Researcher: The target is the ribonuclease P protein component from Anaplasma: MRLRGVVTLKKRREFSHARFSGRSASSGGLLLQAVEDPAGPSGSAGLVRVGFTVSKKSGNSVVRNRIRRRLRVVAQDVISASAARGFCYVFVSSSRLSYAKVSDLRSSLVSCLKRLKLYTPASD

The starting binder is a nanobody, numbered sequentially along its chain: QVQLVESGGGLVQAGGSLRLSCAASRRGSDFFAVAWFRQAPGKEREFVAKIIIEFDLITYGDSVKGRFTISRDNAEYLVYLQMDSLKPEDTAVYYCAAEDSSRSYEYNNDLDYWGQGTQVTVSS

Folding the sequences together gives this model.
Amino acid sequence: MRLRGVVTLKKRREFSHARFSGRSASSGGLLLQAVEDPAGPSGSAGLVRVGFTVSKKSGNSVVRNRIRRRLRVVAQDVISASAARGFCYVFVSSSRLSYAKVSDLRSSLVSCLKRLKLYTPASD
Amino acid sequence: QVQLVESGGGLVQAGGSLRLSCAASRRGSDFFAVAWFRQAPGKEREFVAKIIIEFDLITYGDSVKGRFTISRDNAEYLVYLQMDSLKPEDTAVYYCAAEDSSRSYEYNNDLDYWGQGTQVTVSS
């Protein structure tokens, strides 16, 4: 439910904003959408905002829940540490993610961030 | 070089329906995204609808939301635009456009291929 190090998007309008006004990249069956956060990089106490879209075409409820859980793990690990601030990120699944391990998703996410020029790993 | 061909345009009375089709000149073309745009005389080109193929992610312009439906026939490699409840302000040349790679891109921009357009005229 709650994610450590990030804030989840709740409103339909926020997802629509990422879709209409954002940029996107895909890798390994993951689509990452990124849009500038209207509240800026200091909004949400400096936490990055994330959303998840796992469609019915991604599988049955068991498969979709597994995809969602794995995406949440990857978001906590990568977005909080290595994604540019001042953006909202939306993770969109495809059916290919039904077979993806957390390590595959992490690699796909890093690839997407690099292609969007939003990959900013911590210097620590 | 891939060419896109629109079909299904014509004259229809207000309240009526039309179905547009977009076909690639090369069968089996694997597009990342397909979109519909329209342009009325003397106006700027307007985004109508887009589908990101692998993710079945569909976006509509505000002026057509709820009335138009974009869909895809995977077996025929065709993308359709079903236009219902047509209004005189829907009168325009409708263009199909496609992106053939999953590169980073902005909404409504950077599509690789464009069709020549099909006329839709809605009489009052």

Modeller: All the structures and binding effects here are computed predictions, not measurements.

Researcher: The binder's Ile52, in CDR2, grazes target Leu31. With Ile52Leu, would the complex be more or less stable?

Modeller: Less stable, by prediction. The variant has no reliable placement on the target. Leucine is equally large and hydrophobic, so side-chain shape may matter here.

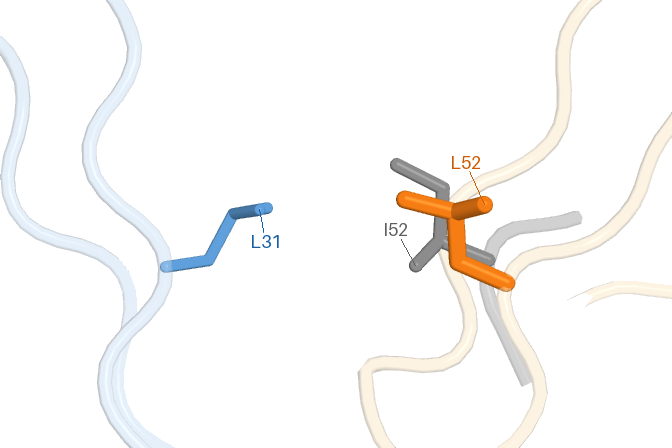
Ile52Leu beside target Leu31, with the old side chain gray, the new one orange and the target blue. Dashes in these pictures mark polar contacts in a single prediction; the text counts only contacts that most of the models share.

Researcher: In CDR3, Tyr105 skims target Gly22, Arg23 and Ser24, while Tyr107 rests on target Phe20. What's the verdict on Tyr105Thr with Tyr107Arg?

Modeller: Neutral. Predicted binding is about unchanged, so the starting design stays. Neither new residue keeps a consistent contact, and binder Thr59 leaves target Arg19. The contacts don't explain why this costs so little.

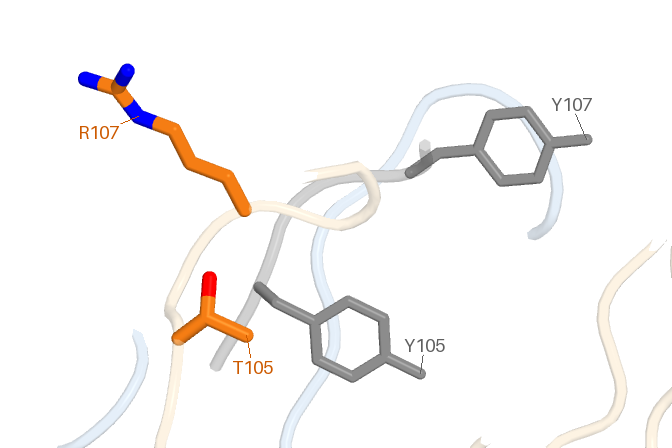
Tyr105Thr and Tyr107Arg, with the old binder overlaid on the new pose.

Researcher: CDR2's Phe55 nestles among target Ser26, Gly29, Leu30, Leu31, Val92, Ser93 and Ser94, and Tyr107 meets target Phe20. What happens with Phe55Ile plus Tyr107His?

Modeller: Predicted binding goes down, and no dependable pose emerges. Isoleucine may cover that broad patch less well than a flat ring, but either mutation could be responsible.

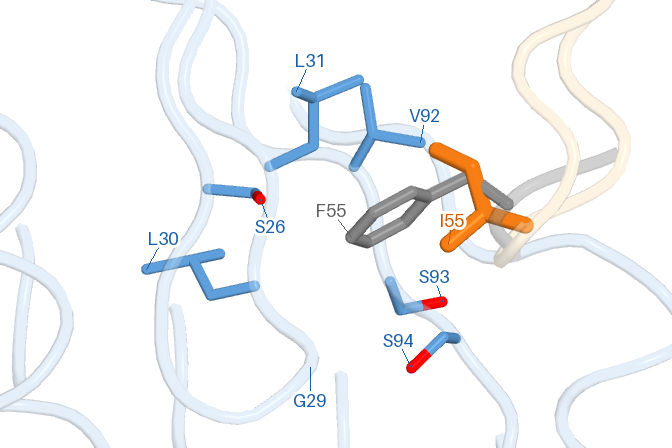
Phe55Ile overlaid on the earlier pose, among target residues including Leu30, Leu31 and Val92.

Researcher: In CDR3, Glu106 lies against target Arg23, and Asp112 has no lasting contact. With Glu106Trp and Asp112Lys, does the binder hold on any differently?

Modeller: Yes, it is predicted to hold on far better, making this the best design so far. Trp106 packs against target Ser24, Ala25 and Leu31, with a backbone-to-backbone hydrogen bond to Ser24. Binder Ile52 settles onto target Leu31, and binder Tyr105 onto target Arg23 and Leu116. Lys112 finds no partner, so the large indole ring is the likelier contributor, though this variant doesn't separate them.

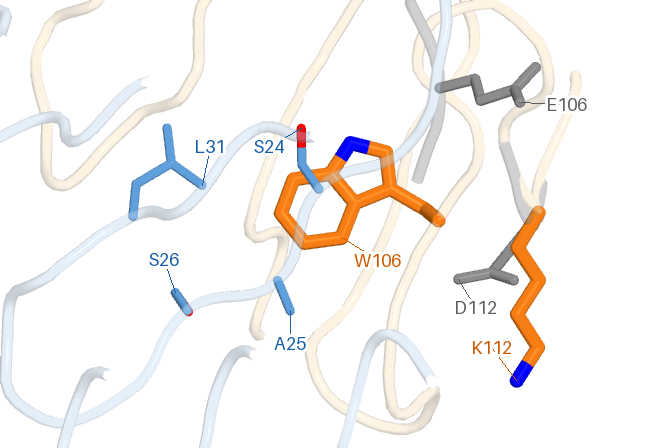
Glu106Trp and Asp112Lys with target Ser24, Ala25, Ser26 and Leu31, the old binder overlaid on the new pose.

Researcher: With Ile52 and Tyr105 now making those contacts, does Ile52Leu plus Tyr105Thr raise, lower or preserve binding?

Modeller: It lowers predicted binding sharply. Leu52 only brushes target Leu31, and Thr105 hardly reaches target Ser24, Arg115 and Leu116. Binder Glu54 gains a hydrogen bond to target Ser94, but binder Trp106 loses its packing, suggesting that it depends on support from one or both positions.

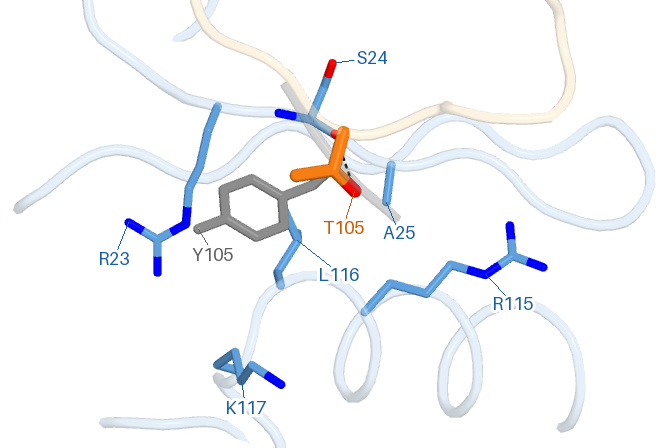
Tyr105Thr among target residues including Arg23, Ser24, Arg115 and Leu116.

Researcher: In the best design so far, Tyr107 leans on target Arg23. What verdict would you give Tyr107Arg alone?

Modeller: Unfavourable; computed binding goes down. Arg107 just grazes target Phe20, and neighbouring binder Asn108 loses its hydrogen bonds to the target backbone at Ala18 and Arg19, plus its packing against Arg19. The tyrosine may help position the loop in this design.

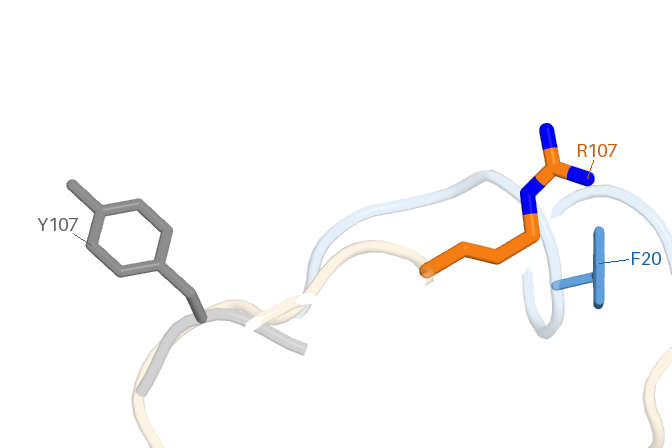
Tyr107Arg near target Phe20, with the old binder overlaid on the new pose.

Researcher: CDR2's Thr59 sits against target Phe20, and Tyr107 against target Arg23. Would Thr59Asp with Tyr107Asp make the complex more or less stable?

Modeller: Less stable, as modelled. Asp59 contacts target Arg19 instead, and Asp107 scarcely reaches target Gly22 and Arg23. Negative charge near these arginines apparently doesn't repay the lost packing, although each mutation's share is unclear.

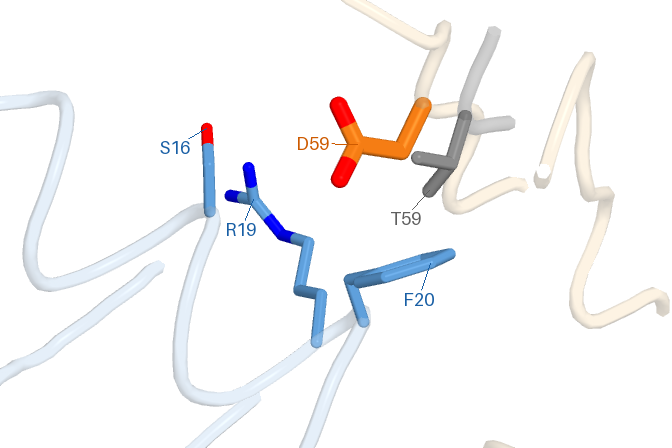
Thr59Asp with target Ser16, Arg19 and Phe20.

Researcher: Binder Tyr105 lies against target Arg23 and Leu116. What's the verdict on Tyr105Thr alone?

Modeller: Unfavourable, with weaker predicted binding. Thr105 keeps Leu116 but loses Arg23, probably being too short to span both. Binder Ile52 and Trp106 come off target Leu31, and binder Asn108 loses a hydrogen bond to target Ser24. The drop is larger when Ile52Leu is included, again favouring isoleucine there.

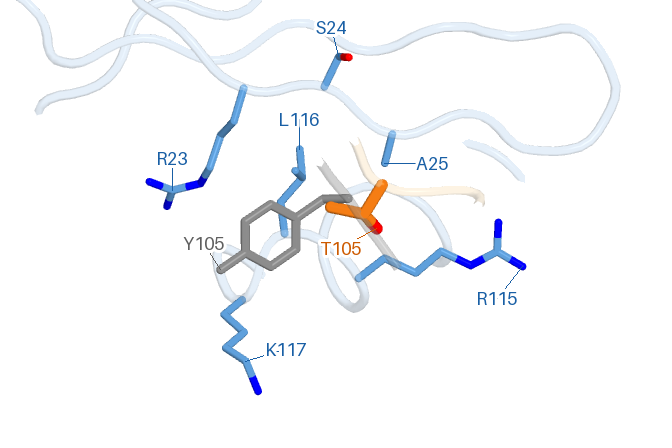
Tyr105Thr among target residues including Arg23, Ser24 and Leu116.

Researcher: Binder Phe55 covers the target patch around Leu31 and Val92, and binder Thr59 touches target Phe20. What happens with Phe55Tyr plus Thr59Asp?

Modeller: Binding is expected to fall. Tyr55 retains the patch except for target Ser26. Asp59 contacts target Phe20 and forms a salt bridge with target Arg19, but binder Asn109 loses its hydrogen bond to Phe20's backbone. Partly burying a hydroxyl or a carboxylate may cost more than the bridge returns.

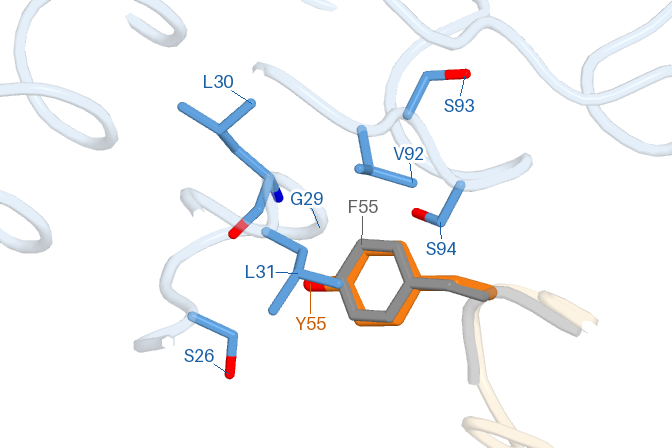
Phe55Tyr among target residues including Ser26, Leu31 and Val92.

Researcher: In CDR3, Tyr107 rests on target Arg23, while Leu111 has no regular target contact. With Tyr107Arg and Leu111Phe, does the binder hold on any differently?

Modeller: Yes, it holds on better in the prediction, and this becomes the best design so far. Arg107 only skims target Gly22 and Arg23, and Phe111 has no lasting contact. Binder Lys50 gains a hydrogen bond to target Arg19's backbone, while binder Trp106 leaves target Leu31 and binder Asn109 loses its bond to target Phe20. Since Tyr107Arg alone is unfavourable, Leu111Phe appears to make the difference, perhaps by reshaping the loop.

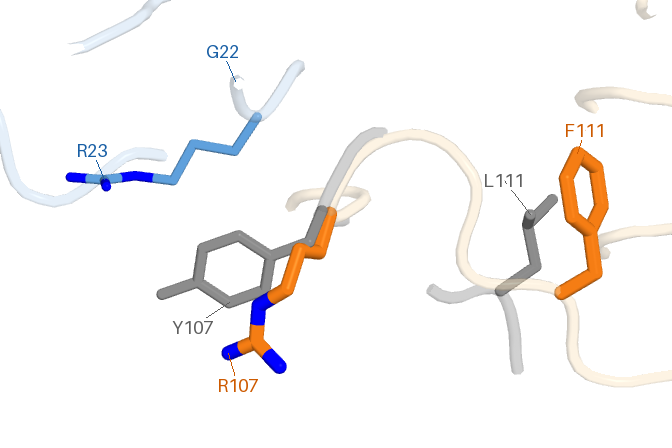
Tyr107Arg and Leu111Phe with target Gly22 and Arg23.

Researcher: CDR3's Arg103 and Asn109 lightly touch target Arg115 and Phe20, respectively. Does Arg103Asp with Asn109Tyr raise, lower or preserve binding?

Modeller: It greatly lowers computed binding. Asp103 forms a salt bridge with Arg115, and binder Glu54 hydrogen-bonds to target Ser94, but Tyr109 has no steady partner. Binder Phe32 and Ile52 lose target Leu31, and binder Lys50 loses its hydrogen bond. Those losses plausibly outweigh the new charge pair.

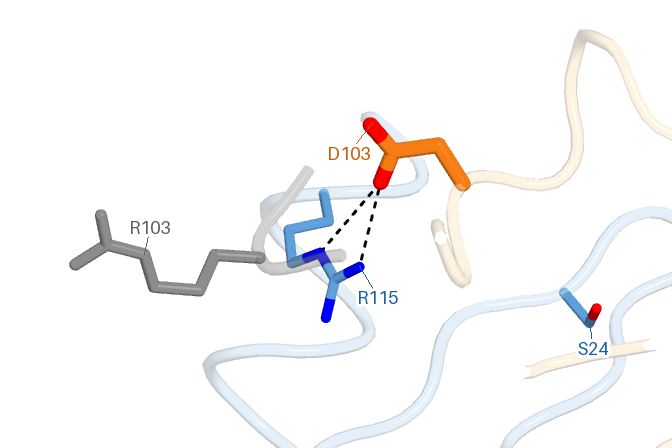
Arg103Asp with target Ser24 and Arg115, the old binder overlaid on the new pose.

Researcher: Thr59 still meets target Phe20, and Arg103 grazes target Arg115. What verdict would you give Thr59Met with Arg103Trp?

Modeller: Strongly unfavourable; predicted binding drops a long way. Met59 reaches target Arg19 and Phe20, while Trp103 merely brushes target Ser24 and Ala25. In CDR2, Lys50, Ile52 and Leu57 lose their contacts with target Arg19, Leu31 and Val92, respectively, suggesting that the binder sits less snugly.

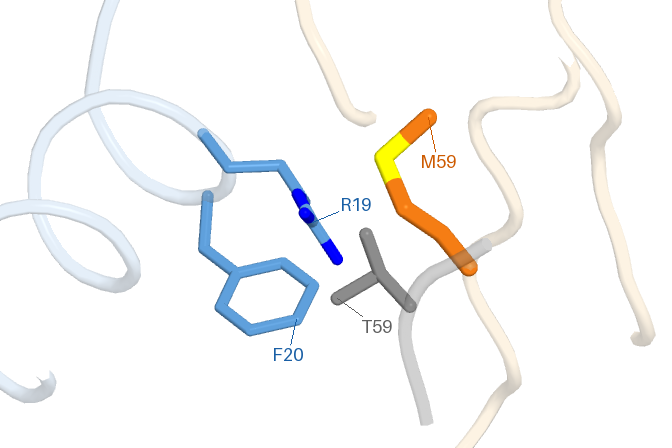
Thr59Met with target Arg19 and Phe20.

Researcher: Binder Trp106 lies against target Ser24, their backbones hydrogen-bonded. Would the reversal Trp106Glu leave the complex more or less stable?

Modeller: Far less stable, by prediction. Glu106 loses Ser24 and only skims target Ser21, Gly22 and Arg23. The same three CDR2 contacts disappear, despite new hydrogen bonds from binder Glu54 and Ser102. This isolates tryptophan's importance: its ring probably helps hold the two backbones together.

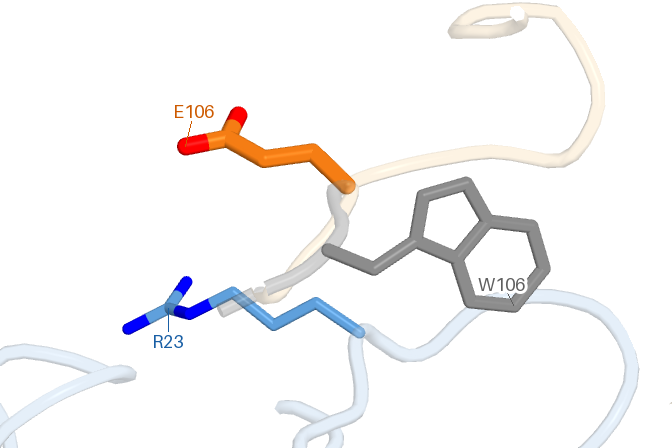
Trp106Glu near target Arg23, with the old binder overlaid on the new pose.

Researcher: Ile52 contacts target Leu31, and Tyr105 spans target Arg23 and Leu116. What happens with Ile52His plus Tyr105Asp?

Modeller: Predicted binding falls steeply, with no trustworthy pose to inspect. Both mutations put more polar groups where the binder meets a target leucine, which may be the cause.

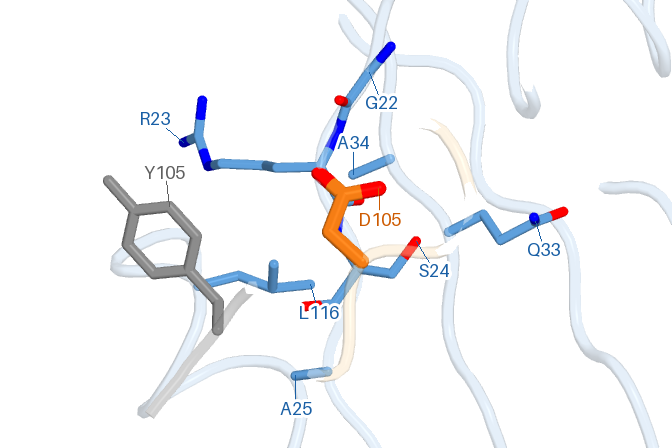
Tyr105Asp overlaid on the earlier pose, among target residues including Arg23, Gln33 and Leu116.

Researcher: Arg103 and Asn109 remain at the edge of target Arg115 and Phe20. With Arg103Asn and Asn109Glu, does the binder hold on any differently?

Modeller: Yes, its modelled hold is much weaker. Asn103 grazes target Ser24, and Glu109 has no consistent contact. Binder Glu54 and Ser102 gain hydrogen bonds, but those three CDR2 contacts vanish again. Arg103 may support the loop's shape, though its replacements here all come paired with another mutation.

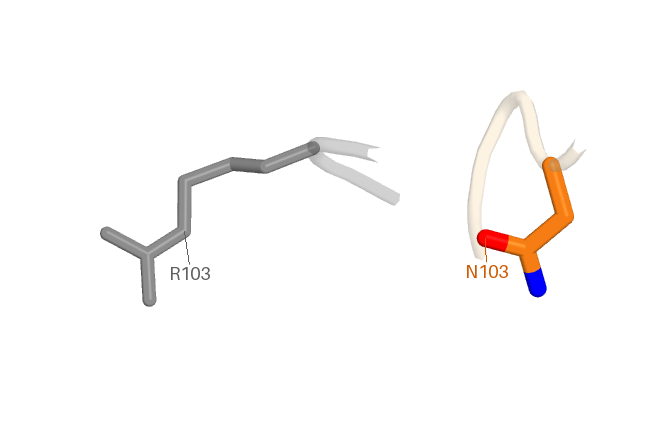
Arg103Asn, with the old binder overlaid on the new pose.

Researcher: CDR1's Ala33 has no sustained contact with the target. Does Ala33Gln raise, lower or preserve binding?

Modeller: It raises predicted binding and is carried into the best design so far. Gln33 has no sustained contact either, so the interface doesn't explain the gain. An effect within the binder is possible.

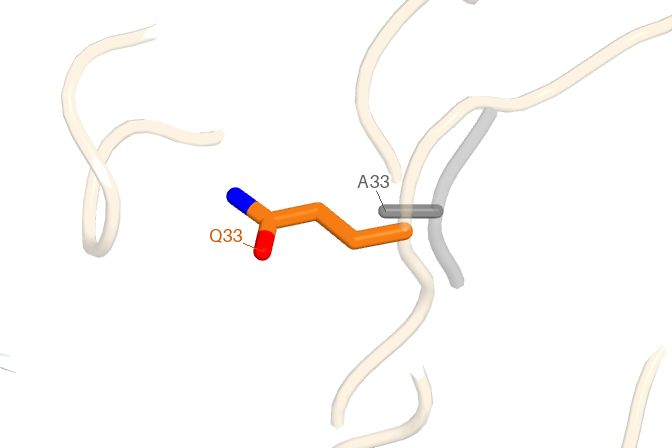
Ala33Gln in close-up, with no target residue near enough to draw.

Researcher: Tyr105 rests on target Arg23 and Leu116, and Trp106 on target Ser24 and Ala25. What verdict would you give Tyr105Lys with Trp106Gln?

Modeller: Very unfavourable; computed binding is far weaker. Lys105 keeps Leu116 but brings positive charge close to Arg23. Gln106 retains the backbone hydrogen bond to Ser24 without the packing. Repulsion and lost aromatic surface may both contribute.

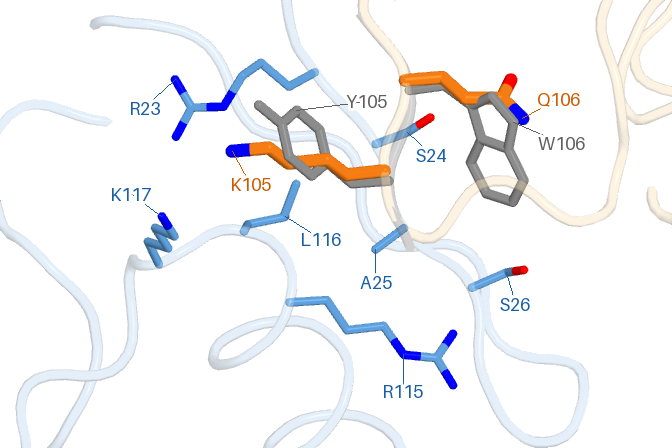
Tyr105Lys and Trp106Gln among target residues including Arg23, Ser24, Ala25 and Leu116.

Researcher: Which design is best overall?

Modeller: The one carrying Ala33Gln, Glu106Trp, Tyr107Arg, Leu111Phe and Asp112Lys. It has a confidently modelled interface and is predicted to bind far better than the start: QVQLVESGGGLVQAGGSLRLSCAASRRGSDFFQVAWFRQAPGKEREFVAKIIIEFDLITYGDSVKGRFTISRDNAEYLVYLQMDSLKPEDTAVYYCAAEDSSRSYWRNNDFKYWGQGTQVTVSS

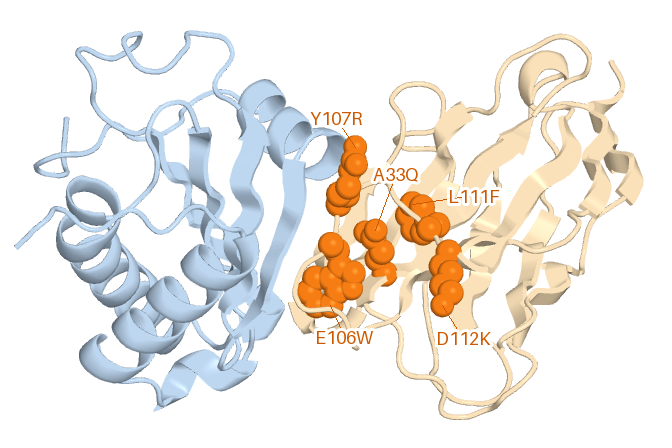
The whole final complex, with the target pale blue, the binder pale orange and the mutated side chains as orange spheres.

Researcher: What does this target want from a binder?

Modeller: The predictions favour hydrophobic and aromatic packing from two loops. In CDR2, that means isoleucine at 52 against target Leu31, and phenylalanine at 55 on the patch around target Leu30, Leu31 and Val92. In CDR3, it means tyrosine at 105 across target Arg23 and Leu116, and tryptophan at 106 over target Ser24 and Ala25.

Polar contacts surround this core. Binder Glu54 and Asp56 form salt bridges with target Arg96 and Lys57, while binder Lys50 and Asn108 hydrogen-bond to the target backbone, though no variant tests these four. Binder Gln33 and Phe111 seem to help indirectly.

The predictions argue against small or charged residues at 105 and 106 once that packing is in place, and against even leucine at 52. Paired mutations also suggest caution in replacing binder Phe55, Thr59 or Arg103. Although this target surface is rich in arginine, every variant that adds an acidic side chain has weaker predicted binding, even when a salt bridge forms.